The binder covered a long, mostly helical surface of the flagellar protein FliJ, where two stretches of helix joined by a short loop displayed aromatic and aliphatic side chains among polar and charged ones.

Target sequence: MSKLDELKKRERELLYQLEDNGKEKYRTKELIETFEGYDRASHRYQNDLWEAAYQSRYAGQLEETLLQRNQLKNQILENLSYRMDDLKKEKFRLEGDLDAVYYERRKELEREEEKRHGH

Starting binder, a 70-residue minibinder: MKAKRIKKLVQKFFKFLTNSNKYSNFGDEIKVVLDDNPKLLKPVKKLQEKDYKIVDIIFSLVEEEEEEKA

Predicted starting complex, target first:
Amino acid sequence: MSKLDELKKRERELLYQLEDNGKEKYRTKELIETFEGYDRASHRYQNDLWEAAYQSRYAGQLEETLLQRNQLKNQILENLSYRMDDLKKEKFRLEGDLDAVYYERRKELEREEEKRHGH
Amino acid sequence: MKAKRIKKLVQKFFKFLTNSNKYSNFGDEIKVVLDDNPKLLKPVKKLQEKDYKIVDIIFSLVEEEEEEKA
Repeated sequence: MSKLDELKKRERELLYQLEDNGKEKYRTKELIETFEGYDRASHRYQNDLWEAAYQSRYAGQLEETLLQRNQLKNQILENLSYRMDDLKKEKFRLEGDLDAVYYERRKELEREEEKRHGH
Repeated sequence: MKAKRIKKLVQKFFKFLTNSNKYSNFGDEIKVVLDDNPKLLKPVKKLQEKDYKIVDIIFSLVEEEEEEKA
């Protein structure tokens, strides 16, 4: 297998990985937006229930549960945000690798031309 | 009646949590994410448990208030 054939194979693999990265980024963004919408709607009910119960003997239990829920919500969003950051870092790496492959492919073609024309 | 109003509020919240209509896409999408991303399984399940705990706490309040008036 020629060096040009190996570089073309590597290029195709990198382009596939970039496409997959973009799909994962879109999916993760949609999940974040869906979860935020769900959480926003849920929060309105929580506020109504807190106002109904804050003077009751259940207020402490409810407040603790609401706090724990908010911590879990933040953990979920933080994990999805880390996923977005990881996908961004992967894209940057893949783009750099692809640039390197393009550079090497161009240099290999120039070496082939120089051999044929004599320099 | 305070108890009746609180009961209606918690029944609306329970319906919201179980309703497949407006937020079923979140429920279905979370199942897909959980299949591909098990790190999210535990915190999502725990969040749902807290939501149902809120429902249980408020129903306990409603029951106590109804019994005191009886």

The structures and binding effects described here, however plausible, were computed and not measured.

The binder's first helix lay along target residues 38 to 52, its second near target R27 and L31, and its third mainly along target residues 53 to 80. Each trial mutated the incumbent, the best design so far, and was compared with it.

## Trial 1: positions 23 and 47

With Y to S at position 23 and L to Q at position 47, predicted association was strongly disfavored relative to the incumbent. The variant could not be placed reliably on the target. Binder Y23, in a loop, had made no lasting contact, whereas L47 had nestled among target F35, R69, L72, K73 and I76. A polar amide in that greasy pocket was the likelier cause.

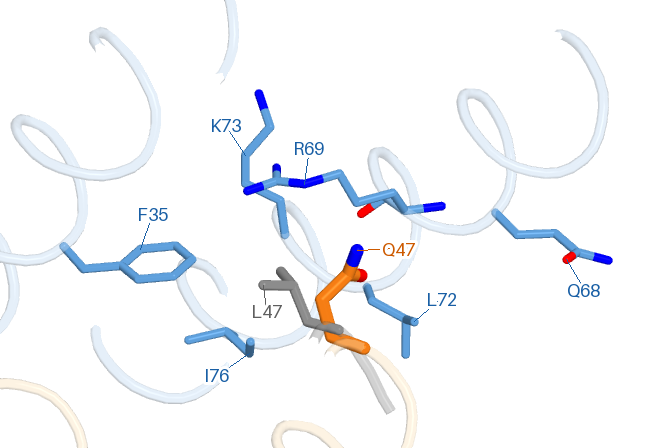
L to Q at position 47, overlaid on the earlier pose near target F35, R69, L72 and I76, with the old side chain gray, the new one orange and target residues blue. Here and below, any dashes link polar atoms that lie close in one sampled model; the text follows the consensus of the predictions, so the two can differ.

## Trial 2: positions 16 and 51

Once F to I at position 16 and D to F at position 51 were made, the binder was expected to grip more loosely than the incumbent. Binder I16 kept target Y38, A41 and S42 but no longer reached Y45. Binder F51 lay against target S42 and R69, without the aspartate's salt bridge to R69. Either loss could have mattered.

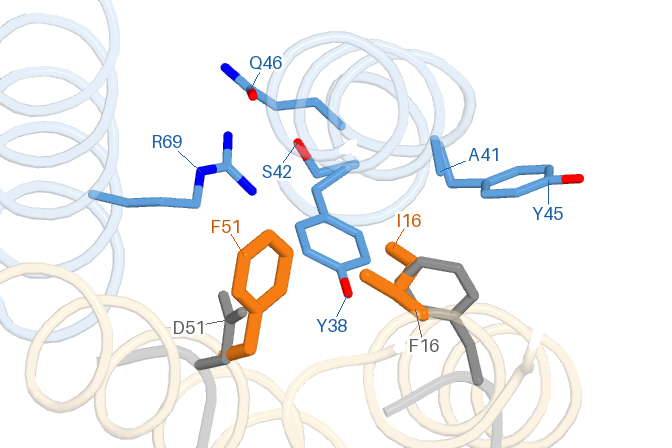
F to I at position 16 and D to F at position 51, with target Y38, S42, Y45 and R69.

## Trial 3: positions 6 and 23

The variant with I to M at position 6 and Y to H at position 23 had decreased predicted affinity. Binder M6 touched target A52 as isoleucine had, and position 23 still had no stable partner. The contacts did not explain the decline.

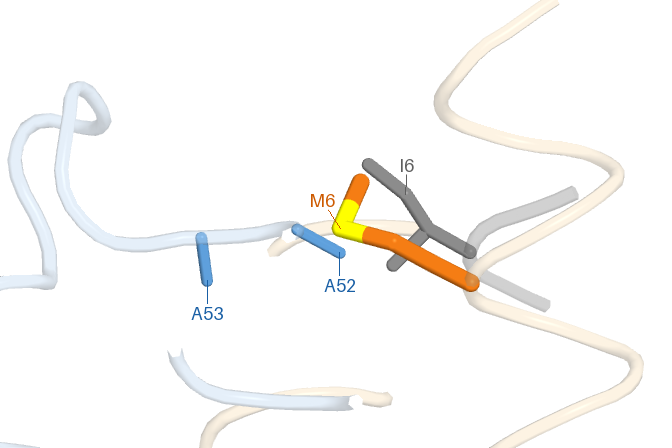
I to M at position 6, beside target A52 and A53.

## Trial 4: positions 29 and 60

For E to L at position 29 with S to E at position 60, modelled association was on par with the incumbent, which stayed. Binder E29 had only grazed the target, while leucine settled against target L31 and F35. Binder position 60 kept its contact with target Y58. The added hydrophobic packing brought no evident net benefit.

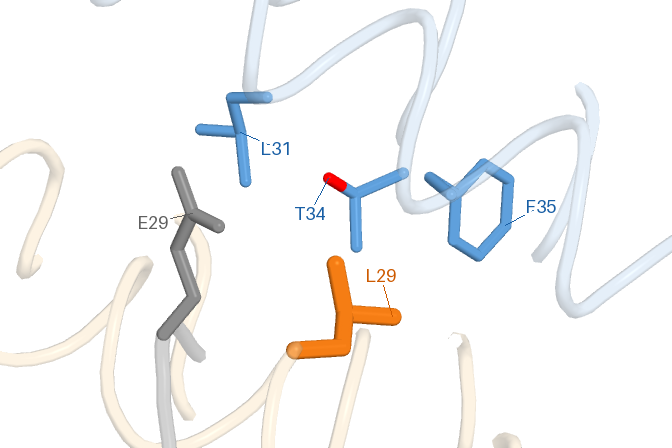
E to L at position 29, with the old binder overlaid on the new pose near target L31, T34 and F35.

## Trial 5: positions 51 and 57

After D to N at position 51 and I to N at position 57, the predicted grip was far looser. No dependable pose emerged. The mutations removed both the charge that paired with target R69 and a hydrophobic side chain that had rested on target Y58, Q61 and L62, so their costs could not be separated.

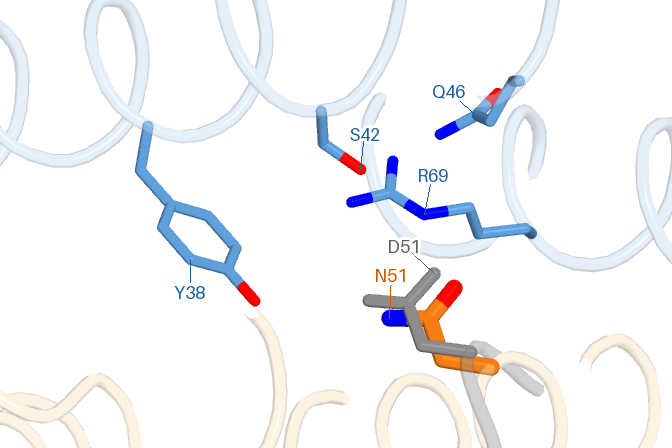
D to N at position 51, overlaid on the earlier pose near target Y38, S42, Q46 and R69.

## Trial 6: positions 26 and 50

With F to Y at position 26 and K to R at position 50, computed affinity decreased sharply. Binder F26 had lain against target T34, F35 and Y38, but tyrosine merely brushed target E30, perhaps because its hydroxyl was hard to bury. Binder R50 kept the hydrogen bond to target Q68 and contact with T65 and R69, yet lost the lysine's packing against Q68 and L72. Even conservative exchanges could disturb the fit.

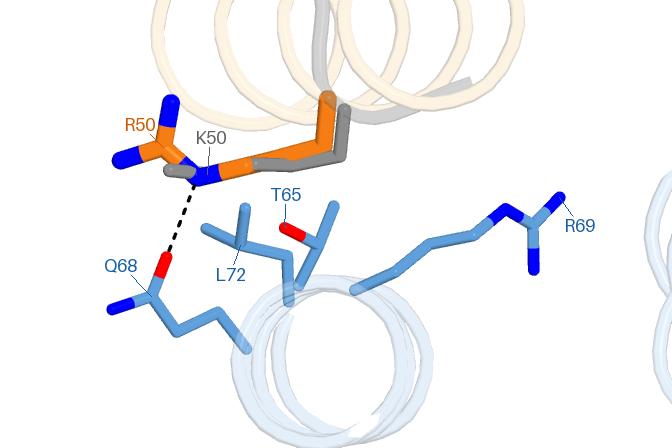
K to R at position 50, among target T65, Q68, R69 and L72.

## Trial 7: positions 23 and 60

For Y to I at position 23 with S to D at position 60, predicted association was level with the incumbent, and neither was kept. Binder I23 reached target Y38 while binder F26 lost it, possibly an even trade. Binder D60 touched target Y58 as serine had.

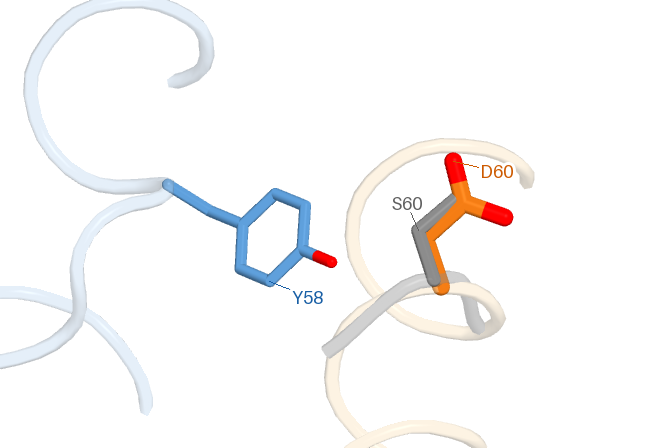
S to D at position 60, next to target Y58.

## Trial 8: positions 12 and 51

Given K to Y at position 12 and D to N at position 51, the binder was expected to hold on much more loosely. Binder Y12 leaned on target Y45, which lysine had scarcely touched. Binder N51 offered target R69 a hydrogen bond in place of the salt bridge, and binder F13, F16 and L47 each lost a contact. Every replacement of D51 had accompanied a decline, suggesting that its charge mattered.

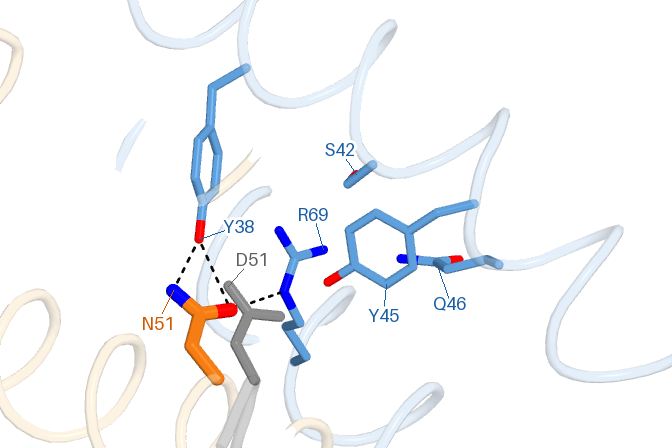
D to N at position 51, with target R69 and nearby Y38, S42, Y45 and Q46.

## Trial 9: positions 61 and 64

The variant with L to F at position 61 and E to R at position 64 had decreased modelled affinity. Binder F61 kept the leucine's partners, target A53, S56 and Y58. Binder R64 gave up a salt bridge to target R57 and a hydrogen bond to Y58, and brought positive charge close to R57. That reversal was the more obvious liability.

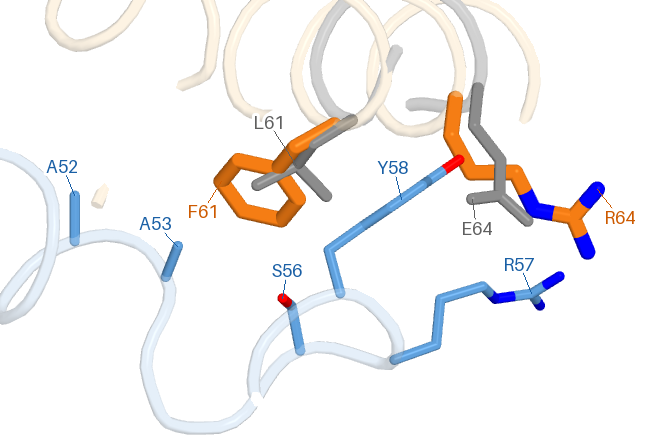
L to F at position 61 and E to R at position 64, near target A53, S56, R57 and Y58.

## Trial 10: positions 5 and 43

For R to E at position 5 with P to L at position 43, predicted association was favored, and this variant became the incumbent. Binder position 5 had no steady contact before or after. Binder L43 met target Q75 and I76, as proline had. In the binder's second helix, I30, V33 and L34 gained contacts with target E30, R83 and L31, respectively, while binder F26 lost target Y38. Leucine may have steadied the third helix, but neither mutation was tested alone.

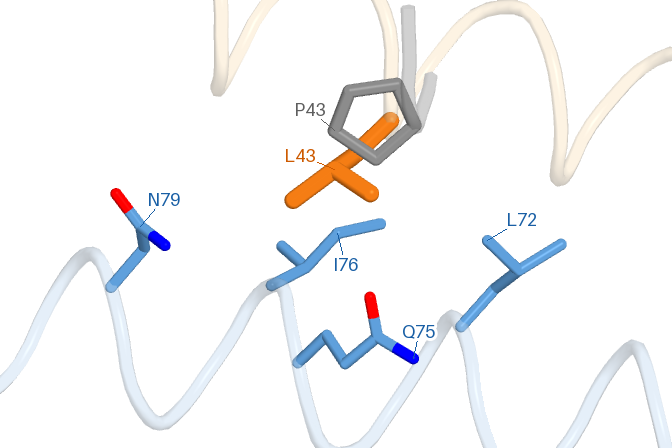
P to L at position 43, near target L72, Q75, I76 and N79.

## Trial 11: positions 16 and 50

Once F to L at position 16 and K to A at position 50 were made, the expected grip was far looser than the new incumbent's. Binder L16 retained the ring's partners, though with a smaller surface. Binder A50 reached only target R69, losing T65, L72 and the hydrogen-bond partner Q68. The lysine's long stem and charged tip both seemed useful.

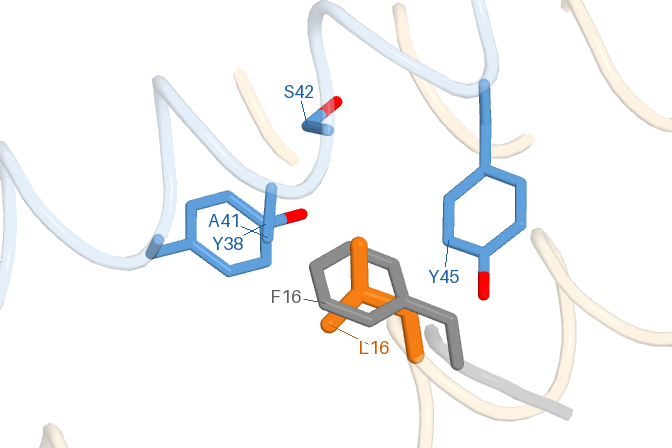
F to L at position 16, facing target Y38, A41, S42 and Y45.

## Trial 12: positions 13 and 47

With F to Y at position 13 and L to M at position 47, predicted affinity roughly matched that of the incumbent, which remained. Binder Y13 kept target Y45 and L49 and added a hydrogen bond to Q46. Binder M47 filled the leucine's pocket and also reached target Y38. Unlike glutamine, methionine preserved the hydrophobic character there, which probably explained its tolerance.

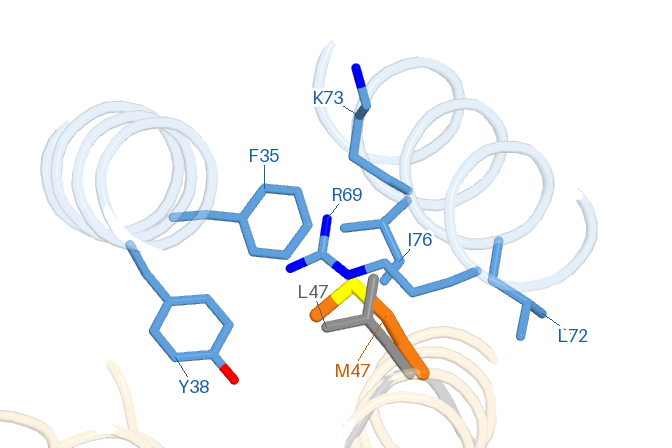
L to M at position 47, among target F35, Y38, R69, L72, K73 and I76.

## Trial 13: positions 20 and 54

For S to K at position 20 with I to L at position 54, modelled association was disfavored. Binder S20 had touched target Y38, whereas lysine found no lasting partner. Binder L54 kept target T65 and L66 but lost L62, which binder I58 picked up. Side-chain shape may have mattered at either site.

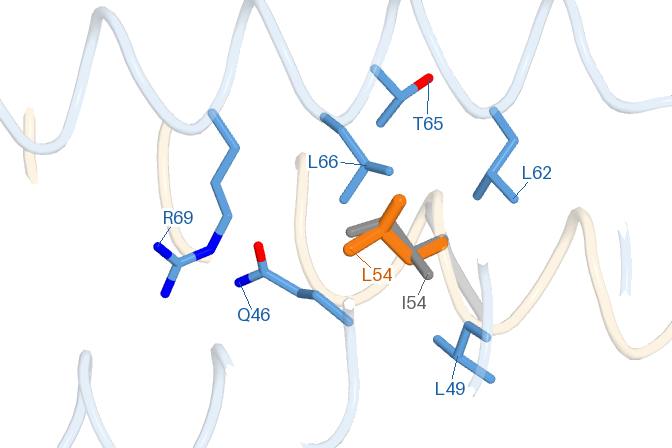
I to L at position 54, near target L62, T65 and L66.

## Trial 14: positions 39 and 57

After K to H at position 39 and I to P at position 57, the predicted hold was much looser. Binder position 39 only skimmed target N79 in either form. Binder P57 lost target Y58 and L62 and hardly reached Q61, while neighboring K53 and I54 also lost contacts. Proline probably both removed hydrophobic bulk and distorted the third helix.

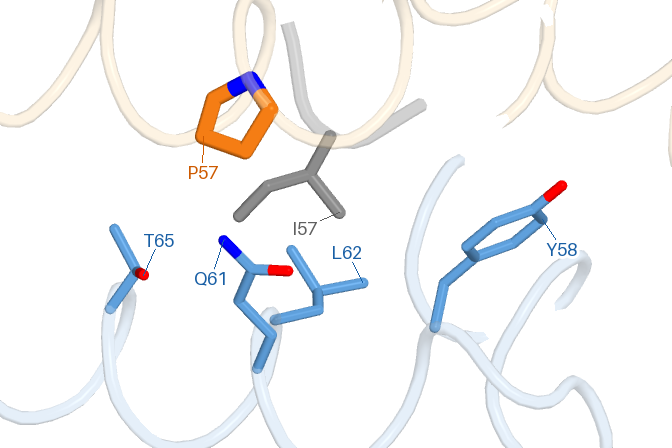
I to P at position 57, opposite target Y58, Q61, L62 and T65.

## Trial 15: positions 33 and 60

The variant with V to L at position 33 and S to D at position 60 had increased predicted affinity and became the incumbent. Binder L33 kept target R27, L31 and R83, and D60 kept target Y58. Binder N21 gained target Y38, and binder L40 traded target I76 for L31, though binder L34 and V44 each lost a contact. Since D60 had appeared in a neutral pair, fuller packing by leucine was a plausible but unproven explanation.

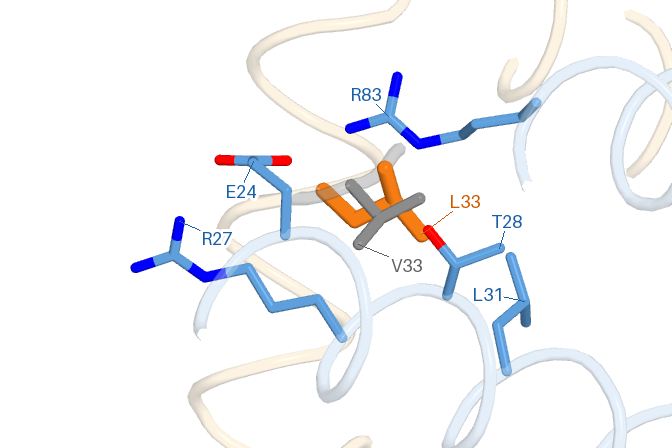
V to L at position 33, near target R27, L31 and R83.

## Trial 16: positions 16 and 64

For F to L at position 16 with E to L at position 64, computed association was strongly disfavored relative to the new incumbent. Binder L16 lost target Y38, as did binder N21. Binder L64 still touched target R57 and Y58 but could form neither the salt bridge nor the hydrogen bond.

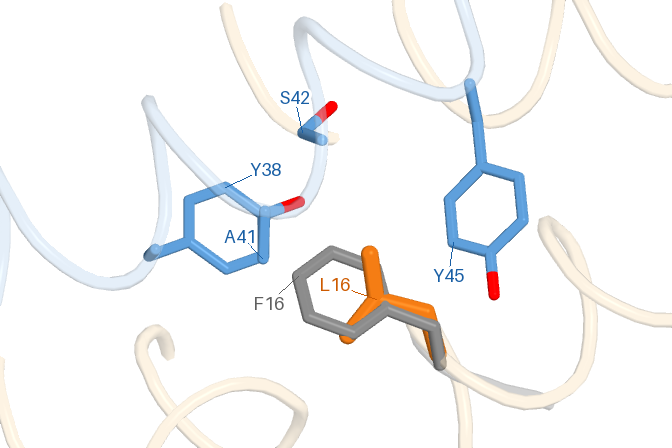
F to L at position 16, beside target Y38, A41, S42 and Y45.

## Trial 17: positions 23 and 64

With Y to I at position 23 and E to L at position 64, the binder was expected to grip more loosely. Binder position 23 stayed without a steady partner, and L64 again lacked the glutamate's polar bonds, although binder E68 now paired with target R57. The milder decline than in trial 16 suggested that replacing binder F16 had carried its own cost.

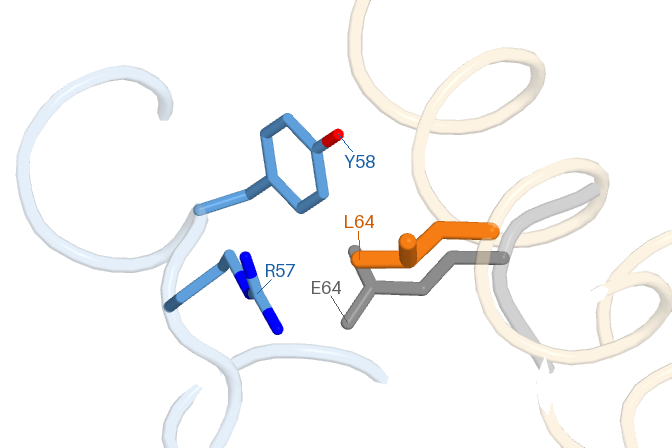
E to L at position 64, beside target R57 and Y58.

## Trial 18: positions 9 and 16

The variant with L to V at position 9 and F to L at position 16 had decreased predicted affinity. Binder V9 kept target L49 and exchanged D48 for Y45. Binder L16 kept its partners, but binder F13 lost target L49 and binder N21 lost its hydrogen bond to target Y38. Smaller side chains apparently seated the first helix less well.

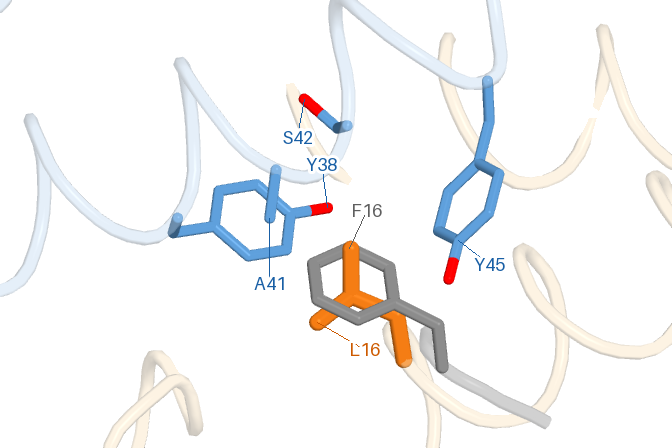
F to L at position 16, with target Y38, A41, S42 and Y45.

## Trial 19: positions 16 and 58

For F to L at position 16 with I to S at position 58, predicted association was heavily disfavored. Binder L16 left its usual site and only grazed target T34, while binder I6 and L9 lost their contacts. Binder S58 still touched target L49 and hydrogen-bonded to Y45, but shrinking both hydrophobic side chains seemed to have displaced the first helix.

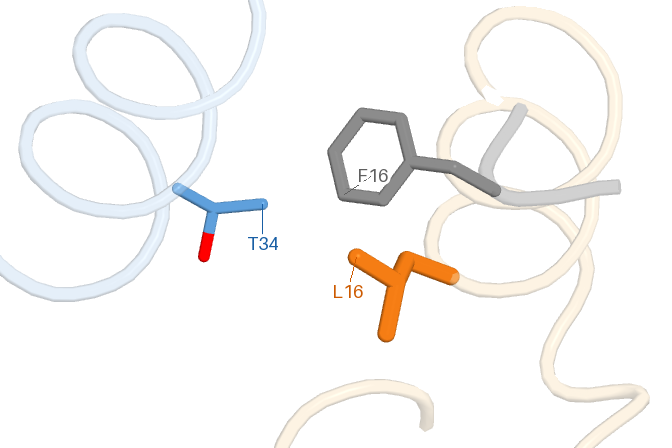
F to L at position 16, with the old binder overlaid on the new pose near target T34.

## The resulting design

The best design came from trial 15, with a confidently modelled interface and better predicted binding than the start. It carried R to E at position 5, V to L at position 33, P to L at position 43 and S to D at position 60.

Final sequence: MKAKEIKKLVQKFFKFLTNSNKYSNFGDEIKVLLDDNPKLLKLVKKLQEKDYKIVDIIFDLVEEEEEEKA

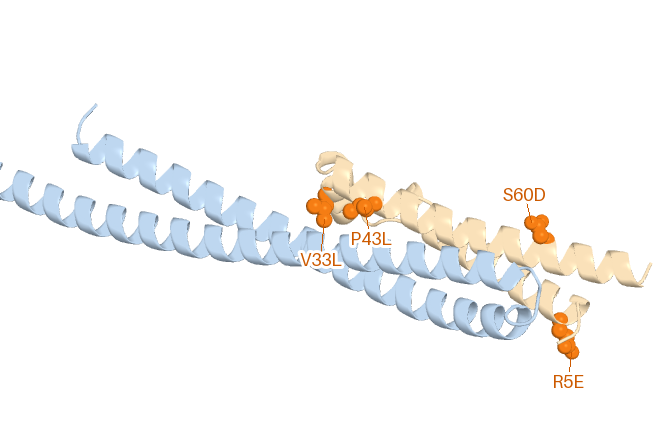
The whole final complex, with the target pale blue, the binder pale orange and side chains that differ from the start as orange spheres.

## What the target wanted

Because mutations came in pairs, these preferences were inferences. The predictions favored hydrophobic anchors on the binder: phenylalanine at 16 against target Y38 and Y45, an aromatic ring at 13, leucine or methionine at 47 between target F35 and I76, and isoleucines at 54, 57 and 58 along target L66, L62 and L49. Leucines at binder positions 33 and 43 belonged to the improving pairs.

The predictions also favored acidic binder residues at 51 and 64, opposite target R69 and R57, and lysine at 50 beside target Q68. Binder position 60 accepted serine or either acid. They disfavored shrinking the anchors or making them polar, placing proline in the middle of the third helix, and neutralizing or reversing the charges that faced the target's arginines.